A small helical binder has to bury enough nonpolar surface to hold on to its partner while satisfying the polar groups that it shields from water. Here that problem was posed by a largely helical site on nuclear transport factor 2 from Theileria, where aromatic and aliphatic side chains lie among amides and charges.

Target sequence: MSTDMNSNFSQIGLQFTKMYYHLMETDRRGLSQFYTNDSMMTFENNSFKGQAQILEKLLSNPSSKYAILTCDFQPSPNNGVVGFVMGDLSVDNNPPMKFAHMFQLFPNGNSYFVLNDIFRLCIG

Starting minibinder, 67 residues: RKKTPEEIAELQRLSNSNKAFVKAQIAEEIEAAGGEDVSREEFREIMARNAEIFKVFQKMPEDALEQ

Computed backbone of the complex, before any changes:
Amino acid sequence: MSTDMNSNFSQIGLQFTKMYYHLMETDRRGLSQFYTNDSMMTFENNSFKGQAQILEKLLSNPSSKYAILTCDFQPSPNNGVVGFVMGDLSVDNNPPMKFAHMFQLFPNGNSYFVLNDIFRLCIG
Amino acid sequence: RKKTPEEIAELQRLSNSNKAFVKAQIAEEIEAAGGEDVSREEFREIMARNAEIFKVFQKMPEDALEQ
Repeated sequence: MSTDMNSNFSQIGLQFTKMYYHLMETDRRGLSQFYTNDSMMTFENNSFKGQAQILEKLLSNPSSKYAILTCDFQPSPNNGVVGFVMGDLSVDNNPPMKFAHMFQLFPNGNSYFVLNDIFRLCIG
Repeated sequence: RKKTPEEIAELQRLSNSNKAFVKAQIAEEIEAAGGEDVSREEFREIMARNAEIFKVFQKMPEDALEQ
């Protein structure tokens, strides 16, 4: 096993989460900066591969407000960061729904990209 | 693969957007810490912490300025 474990995993995970949901609410197209051709996203029961498909799906979703309730981060090999986020998602003034979001980050030059992305609404 | 002028412009836009976000986060941390009552030492700690995280989220790869 590699000794390249990310010692800054909590800081990186938290800042990524804040920036991700900020962009999701205010500049959703900007999320393209976090995805590459190798990225894969599962959104509910559907899977998307690569920056274009992932961004198309995210842009097709209704505008929403997100409130992060908990987030957990762990280091992974190759200086990666695993994150698990839970919170509330609201469309318009409707009652919030719980969501869970798992992501795997890896370094890409001086930044990070999302390799794996799983998003679930926790309803039923 | 060489980036088009449009791709370079989008990278610059994203870089500027990320910088604005970090600036907003710093302002929020200062307010939460007491606003104008924040000590000089606490202010420096907030600035230093955010400067390091900002470097991690730069959107211009090493050769983004190639052309």

All structures and outcomes were computed from models of the interface, not measured. Each candidate was made by mutating the baseline, the best binder up to that point. The first baseline was the starting design, which could not be placed reliably on the target.

## Candidate 1

Asn18Leu with Phe21His was disfavored by the calculation. Both positions lay in the binder's first helix. The binding mode remained uncertain, so no contacts could explain the result.

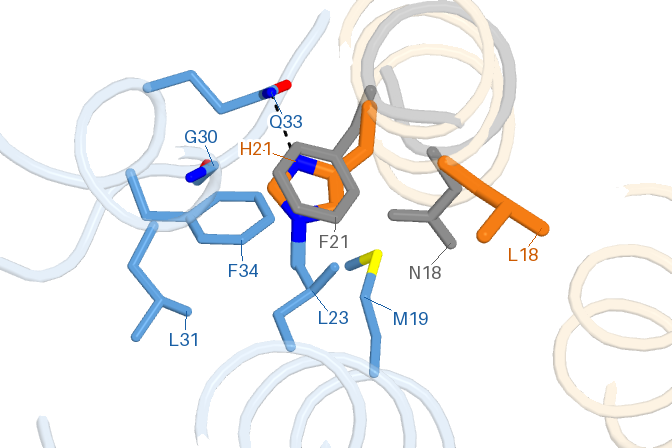
Asn18Leu and Phe21His near target Met19, Leu23 and Gln33, with the old binder laid onto the new pose (old side chains gray, new ones orange, target residues blue). In every panel, a dashed line is a polar contact in that particular model; only those that persist from model to model count as bonds in the text.

## Candidate 2

Arg13Met and Leu14Gln, also in helix 1, were together predicted to be deleterious. The pair removed a charge and made its neighbor polar, and the binder still lacked a dependable placement.

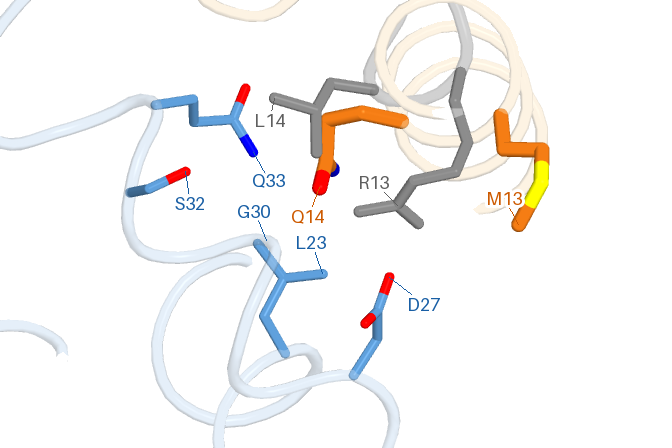
Arg13Met and Leu14Gln beside target Asp27, Gly30 and Gln33.

## Candidate 3

With Val56Ile and Pro61Ala in helix 2, the modelled interface improved greatly. A defined complex emerged: Ile56 lay against target Ile12 and Tyr112 and made a backbone hydrogen bond to target Ser111, while Ala61 touched target Gln33. Removing proline may have regularized the helix, and isoleucine offered more nonpolar surface, but this candidate did not separate their contributions. Both were carried forward.

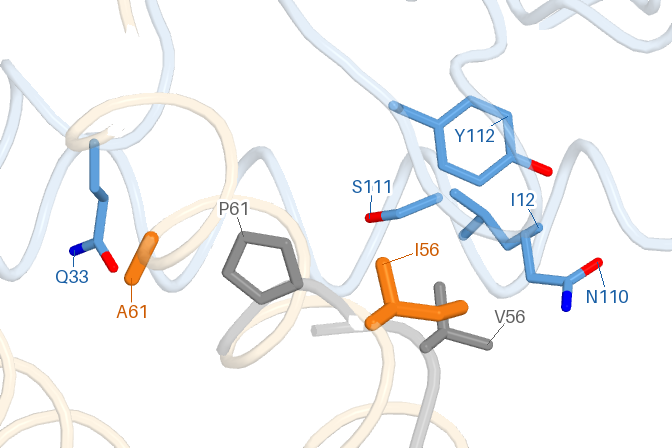
Val56Ile and Pro61Ala with target Ile12, Gln33, Ser111 and Tyr112.

## Candidate 4

Ile53Met, in helix 2, was predicted to be beneficial and joined the baseline. Isoleucine had contacted target Gln15, whereas methionine also reached target Ile12, plausibly through its longer, flexible chain. Binder Glu29 gained a hydrogen bond to target Gln15, although binder Leu14 and Ile56 lost touch with target Gly30 and Ile12, respectively.

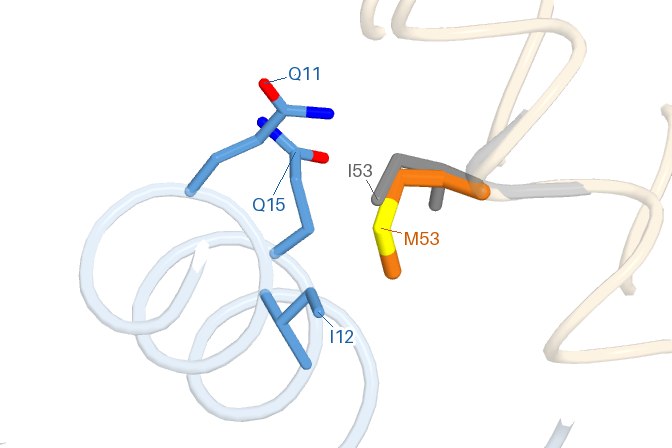
Ile53Met beside target Gln11, Ile12 and Gln15.

## Candidate 5

Ile56Met with Phe57Tyr was predicted to impair binding severely. In helix 2, Phe57 had nestled against target Phe16, Met19 and Phe34. Tyrosine kept only Met19 of these and hydrogen-bonded to the backbone of target Gln15, suggesting that its hydroxyl suited the nonpolar patch poorly. Met56 touched target Ser111 and Tyr112 without the former backbone hydrogen bond, and binder Met60 traded target Tyr112 for Gln33 and Ser111. Either mutation could have been responsible.

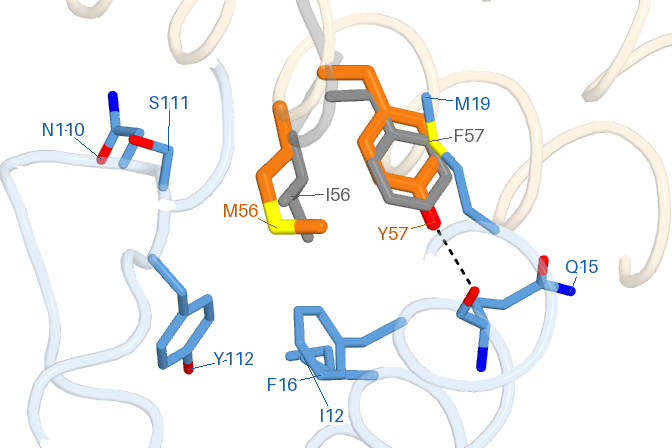
Ile56Met and Phe57Tyr with target Gln15, Phe16, Met19, Ser111 and Tyr112.

## Candidate 6

The reversion Ile56Val made the modelled interface deteriorate. Valine preserved the backbone hydrogen bond to target Ser111 and the contact with target Tyr112, and binder Leu14 regained target Gly30, so the contacts did not explain the decline. Isoleucine was thus preferred, though a defined complex did not require it in this background.

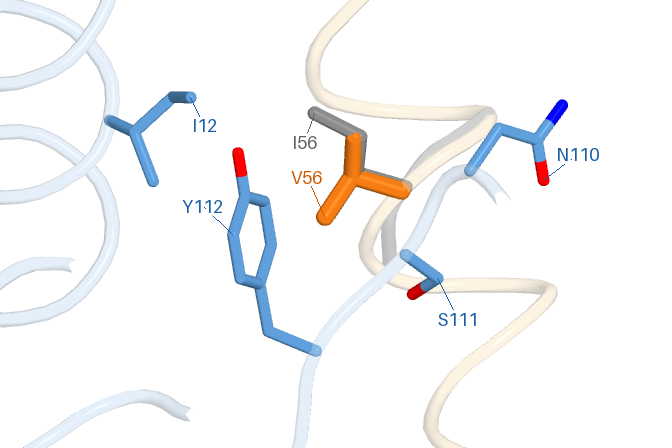
Ile56Val near target Ile12, Ser111 and Tyr112.

## Candidate 7

Leu14Val with Arg49Met was strongly disfavored by the calculation. Leu14 had rested on target Gln33, and Arg49, in helix 2, on target Gln11, but the mutant had no reliable placement. Valine's shorter reach or the loss of arginine's charge might have contributed.

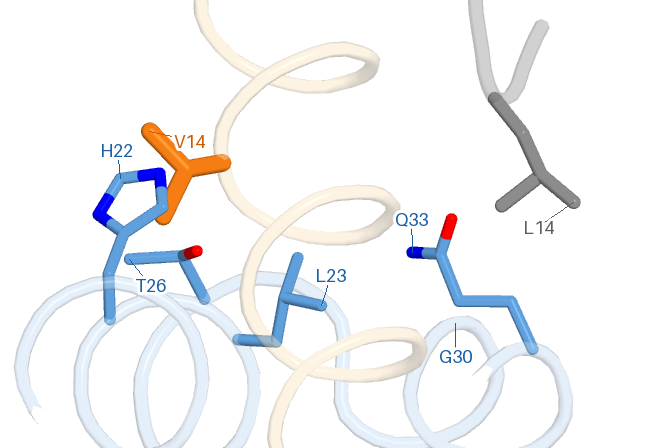
Leu14Val laid onto the earlier design's pose, near target Leu23, Gly30 and Gln33.

## Candidate 8

Phe57Ile was predicted to be highly damaging. The ring had contacted target Phe16, Met19 and Phe34, and without it the binding mode became uncertain. Hydrophobicity alone was apparently insufficient, perhaps because a branched chain cannot match a flat ring against aromatic and sulfur-containing neighbors.

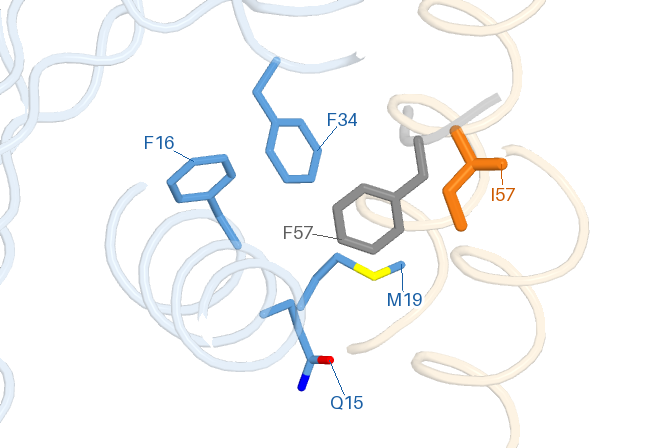
Phe57Ile laid onto the earlier design's pose, with target Phe16, Met19 and Phe34.

## Candidate 9

Arg49Thr and Phe57Val together caused the modelled interface to deteriorate sharply. Shorter side chains replaced those that had reached target Gln11 and the patch around target Phe16, and no trustworthy complex resulted. Loss of the ring could have sufficed, judging from Phe57Ile, so the effect of Thr49 remained unknown.

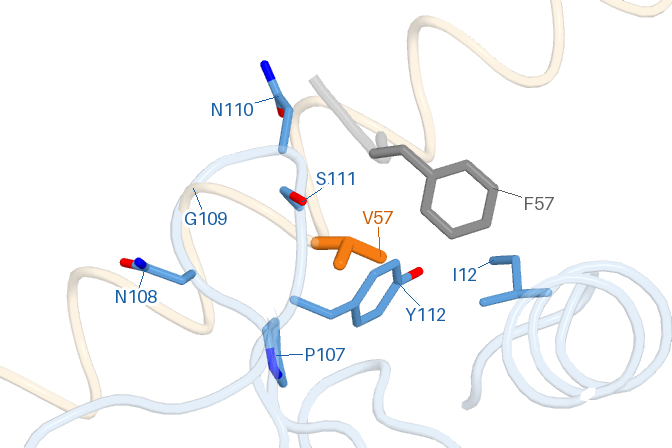
Phe57Val laid onto the earlier design's pose, with target Ile12, Asn108 and Tyr112.

## Candidate 10

Phe21Ile was predicted to be strongly deleterious. Phe21 had lain across target Lys18, Met19 and His22. Isoleucine kept the latter two but exchanged Lys18 for target Leu23, while binder Leu14 picked up target Gly30. The broad ring probably covered this stretch of helix, including the lysine's hydrocarbon stem, more effectively.

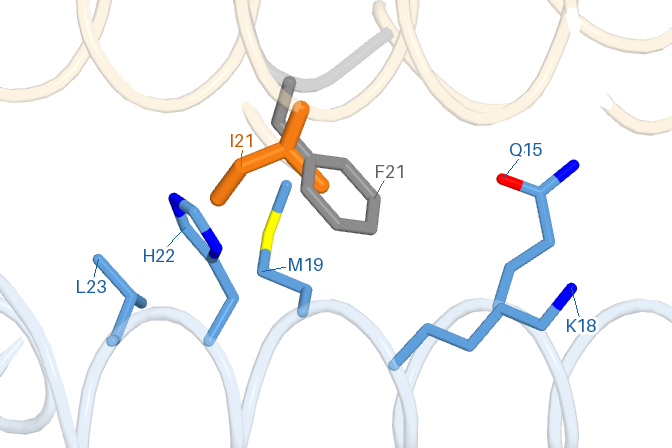
Phe21Ile against target Lys18, Met19, His22 and Leu23.

## Candidate 11

The calculation heavily disfavored Phe21Arg. The ring's contacts with target Lys18, Met19 and His22 gave way to an uncertain binding mode. A flexible cation was presumably a poor substitute beside a lysine and a nonpolar methionine.

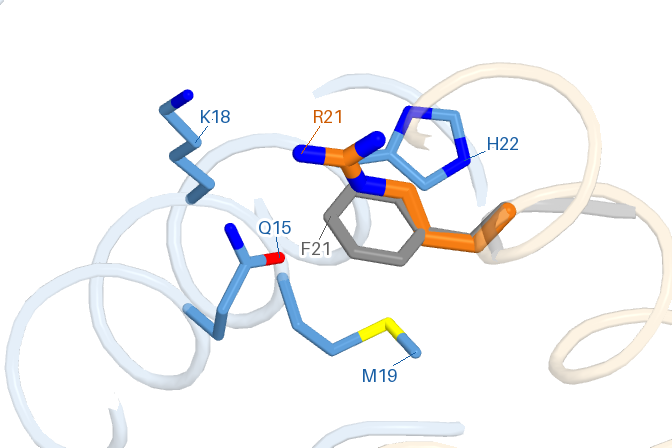
Phe21Arg laid onto the earlier design's pose, beside target Lys18, Met19 and His22.

## Candidate 12

Asn18Leu with Phe57Tyr was predicted to impair binding greatly. Asn18 had touched target Met19 and hydrogen-bonded to target Gln33, a bond that leucine's side chain cannot form. Tyrosine again added a hydroxyl to the ring that had met the nonpolar patch. The mutant could not be positioned reliably, and neither change was isolated.

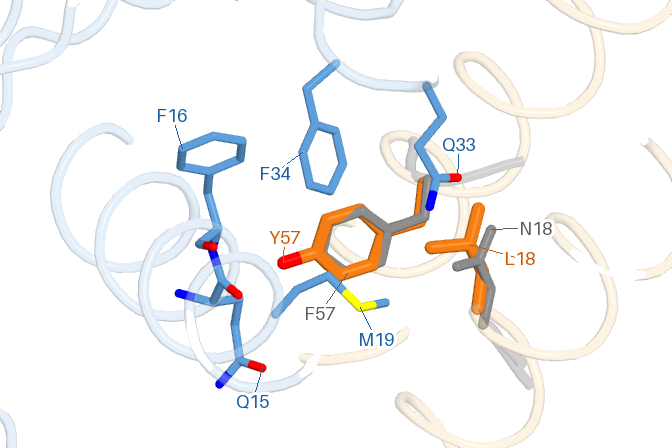
Asn18Leu and Phe57Tyr laid onto the earlier design's pose, with target Phe16, Met19, Gln33 and Phe34.

## Candidate 13

Lys59Arg, in helix 2, was disfavored by the calculation. Both cationic residues leaned on target Ser111, and binder Met60 gained a backbone hydrogen bond to that serine. The contacts offered no clear reason for the outcome.

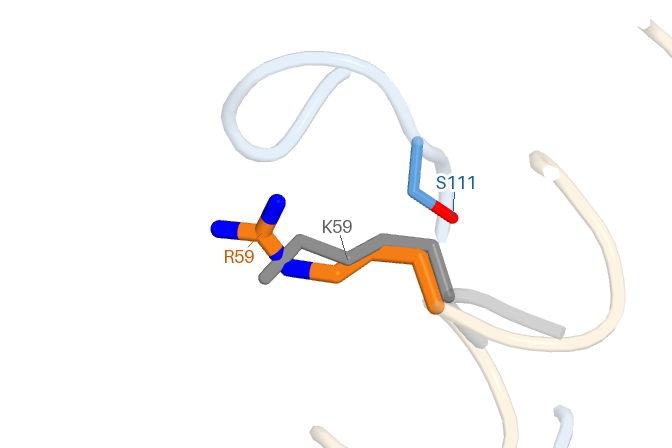
Lys59Arg next to target Ser111.

## Candidate 14

The modelled interface deteriorated markedly with Met60Ile. This helix 2 methionine had contacted target Phe16, Phe34 and Tyr112; isoleucine lost Phe16 and added target Gln33 and Ser111. Binder Asp63 gained a hydrogen bond to Ser111, but those from binder Asn18 to Gln33 and binder Ile56 to Ser111 disappeared, as did the contact of binder Ala61 with Gln33. Branching near the backbone may have disturbed the seating of both helices.

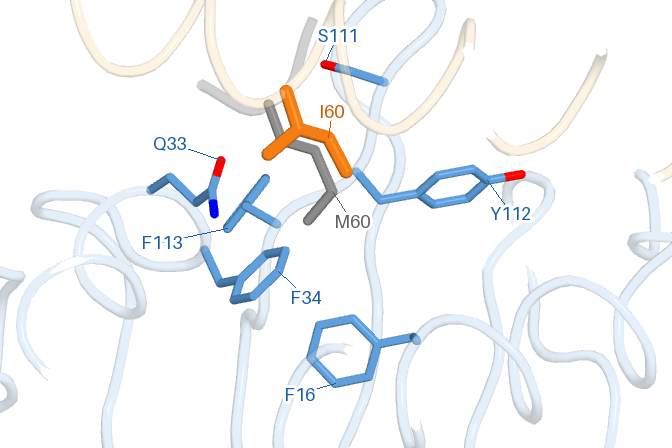
Met60Ile among target Phe16, Gln33, Phe34, Ser111 and Tyr112.

## Candidate 15

Asn50Ser with Phe57Leu, both in helix 2, was predicted to be very damaging. Asn50 had only grazed target Gln15, and serine found no consistent partner. Leu57 retained target Met19 but met His22 and Leu23 in place of Phe16 and Phe34. Binder Asn18, Glu29 and Met53 lost their interactions with target Met19, Gln15 and Ile12, respectively. The binder seemed to have shifted, plausibly for want of the ring, although a role for Ser50 was not excluded.

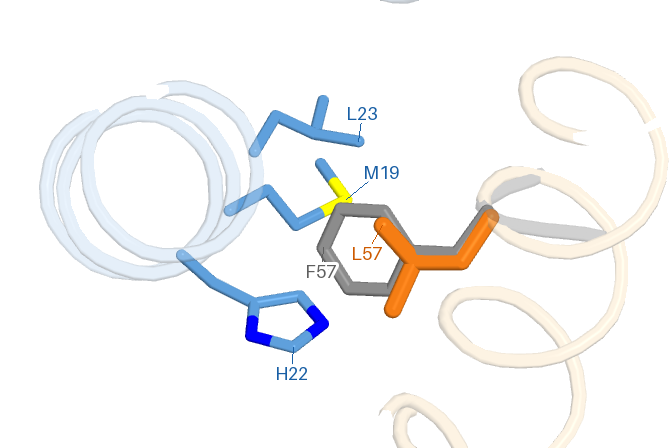
Phe57Leu near target Met19, His22 and Leu23, with the old binder laid onto the new pose.

## Candidate 16

Leu14Ala with Phe21His was strongly disfavored, leaving no dependable model of the complex. Alanine truncated the side chain that had met target Gln33, and histidine put a smaller, more polar ring where phenylalanine had covered target Lys18, Met19 and His22. Either could have cost helix 1 useful nonpolar contact.

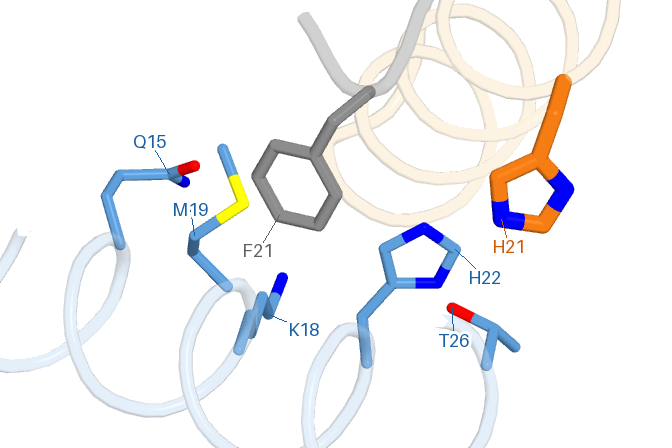
Phe21His laid onto the earlier design's pose, with target Lys18, Met19 and His22.

## Candidate 17

Gln25Lys and Ile56Ala were jointly predicted to be severely deleterious. Gln25, in helix 1, had hydrogen-bonded to target Lys18, which another lysine would be expected to repel. Alanine removed most of the side chain that had rested on target Tyr112. With the binder's placement now uncertain, both explanations remained tentative.

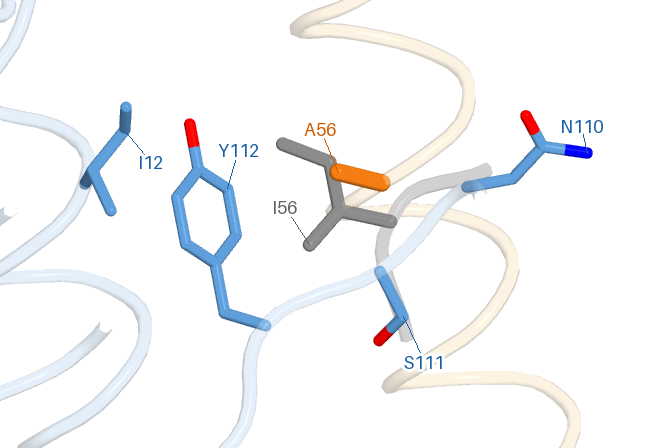
Ile56Ala near target Ile12, Ser111 and Tyr112.

## Candidate 18

Phe43Tyr with Asp63Asn, both in helix 2, was predicted to improve binding, and the pair entered the baseline. Neither residue at position 43 contacted the target consistently. Asp63 had hydrogen-bonded to target Asn108, and Asn63 bonded to that residue's backbone. A neutral amide, able to donate as well as accept, may have suited this partner better, but an indirect contribution from Tyr43 was possible.

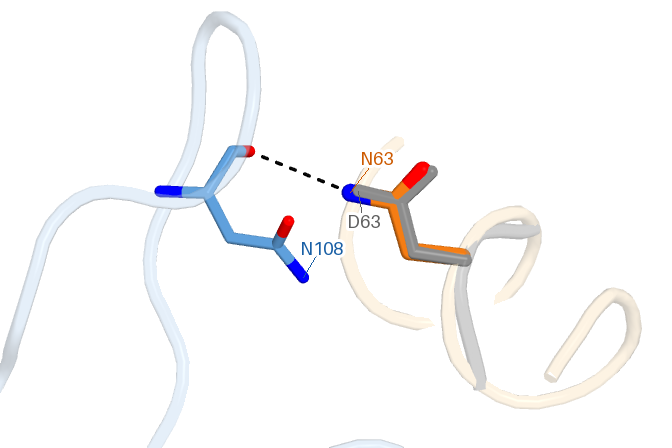
Asp63Asn beside target Asn108.

## Candidate 19

Asn18Leu with Phe57Tyr, repeated on the updated baseline, was again predicted to be highly damaging. Asn18 had engaged target Met19 and Gln33, while Phe57 in this baseline lay against target Gln15, Phe16 and Met19. No reliable complex was obtained, consistent with a need for the amide, the unsubstituted ring, or both.

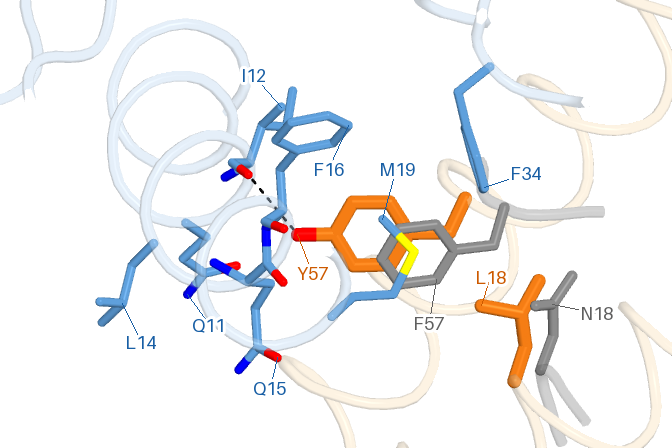
Asn18Leu and Phe57Tyr with target Gln15, Phe16, Met19 and Phe34.

## The final design and the target's preferences

Candidate 18 was the best design overall, with a confidently modelled interface that was greatly improved over the start. It carried Phe43Tyr, Ile53Met, Val56Ile, Pro61Ala and Asp63Asn.

Final sequence: RKKTPEEIAELQRLSNSNKAFVKAQIAEEIEAAGGEDVSREEYREIMARNAEMFKIFQKMAENALEQ

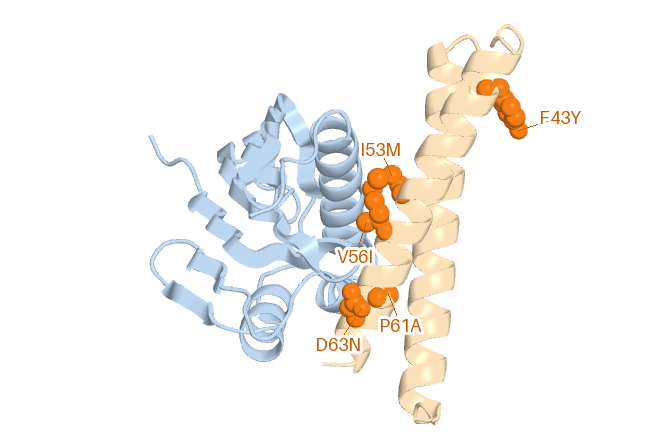
The whole final complex, with the target pale blue, the binder pale orange and side chains that differ from the start as orange spheres.

The predictions favored a nonpolar center built from both binder helices: Phe21 over target Lys18, Met19 and His22, Phe57 against target Gln15, Phe16 and Met19, and Met60 against target Phe34 and Tyr112. Single mutations supported phenylalanine at the first two positions and a flexible, unbranched side chain at the third. Alongside them, methionine was preferred to isoleucine at binder position 53, reaching target Ile12 and Gln15, and isoleucine to valine at position 56, against target Tyr112. Ala61, facing target Gln33, was favored as part of a pair.

Around this center, the favored design offered polar partners. Binder Arg13 formed a salt bridge with target Asp27, while binder Asn18, Gln25 and Asn63 hydrogen-bonded to target Gln33, Lys18 and the Asn108 backbone, respectively. Binder Gln67 bonded to target Gln51 and the backbones of target Tyr35 and Asn37. None of these binder positions was mutated alone, so their individual importance was less certain.

The calculations argued most strongly against isoleucine at binder positions 21, 57 and 60 and arginine at 21, and less strongly against arginine in place of Lys59. Every candidate that replaced Phe21 or Phe57 was disfavored, even with another aromatic residue, so the predictions favored keeping both rings and refining the contacts around them.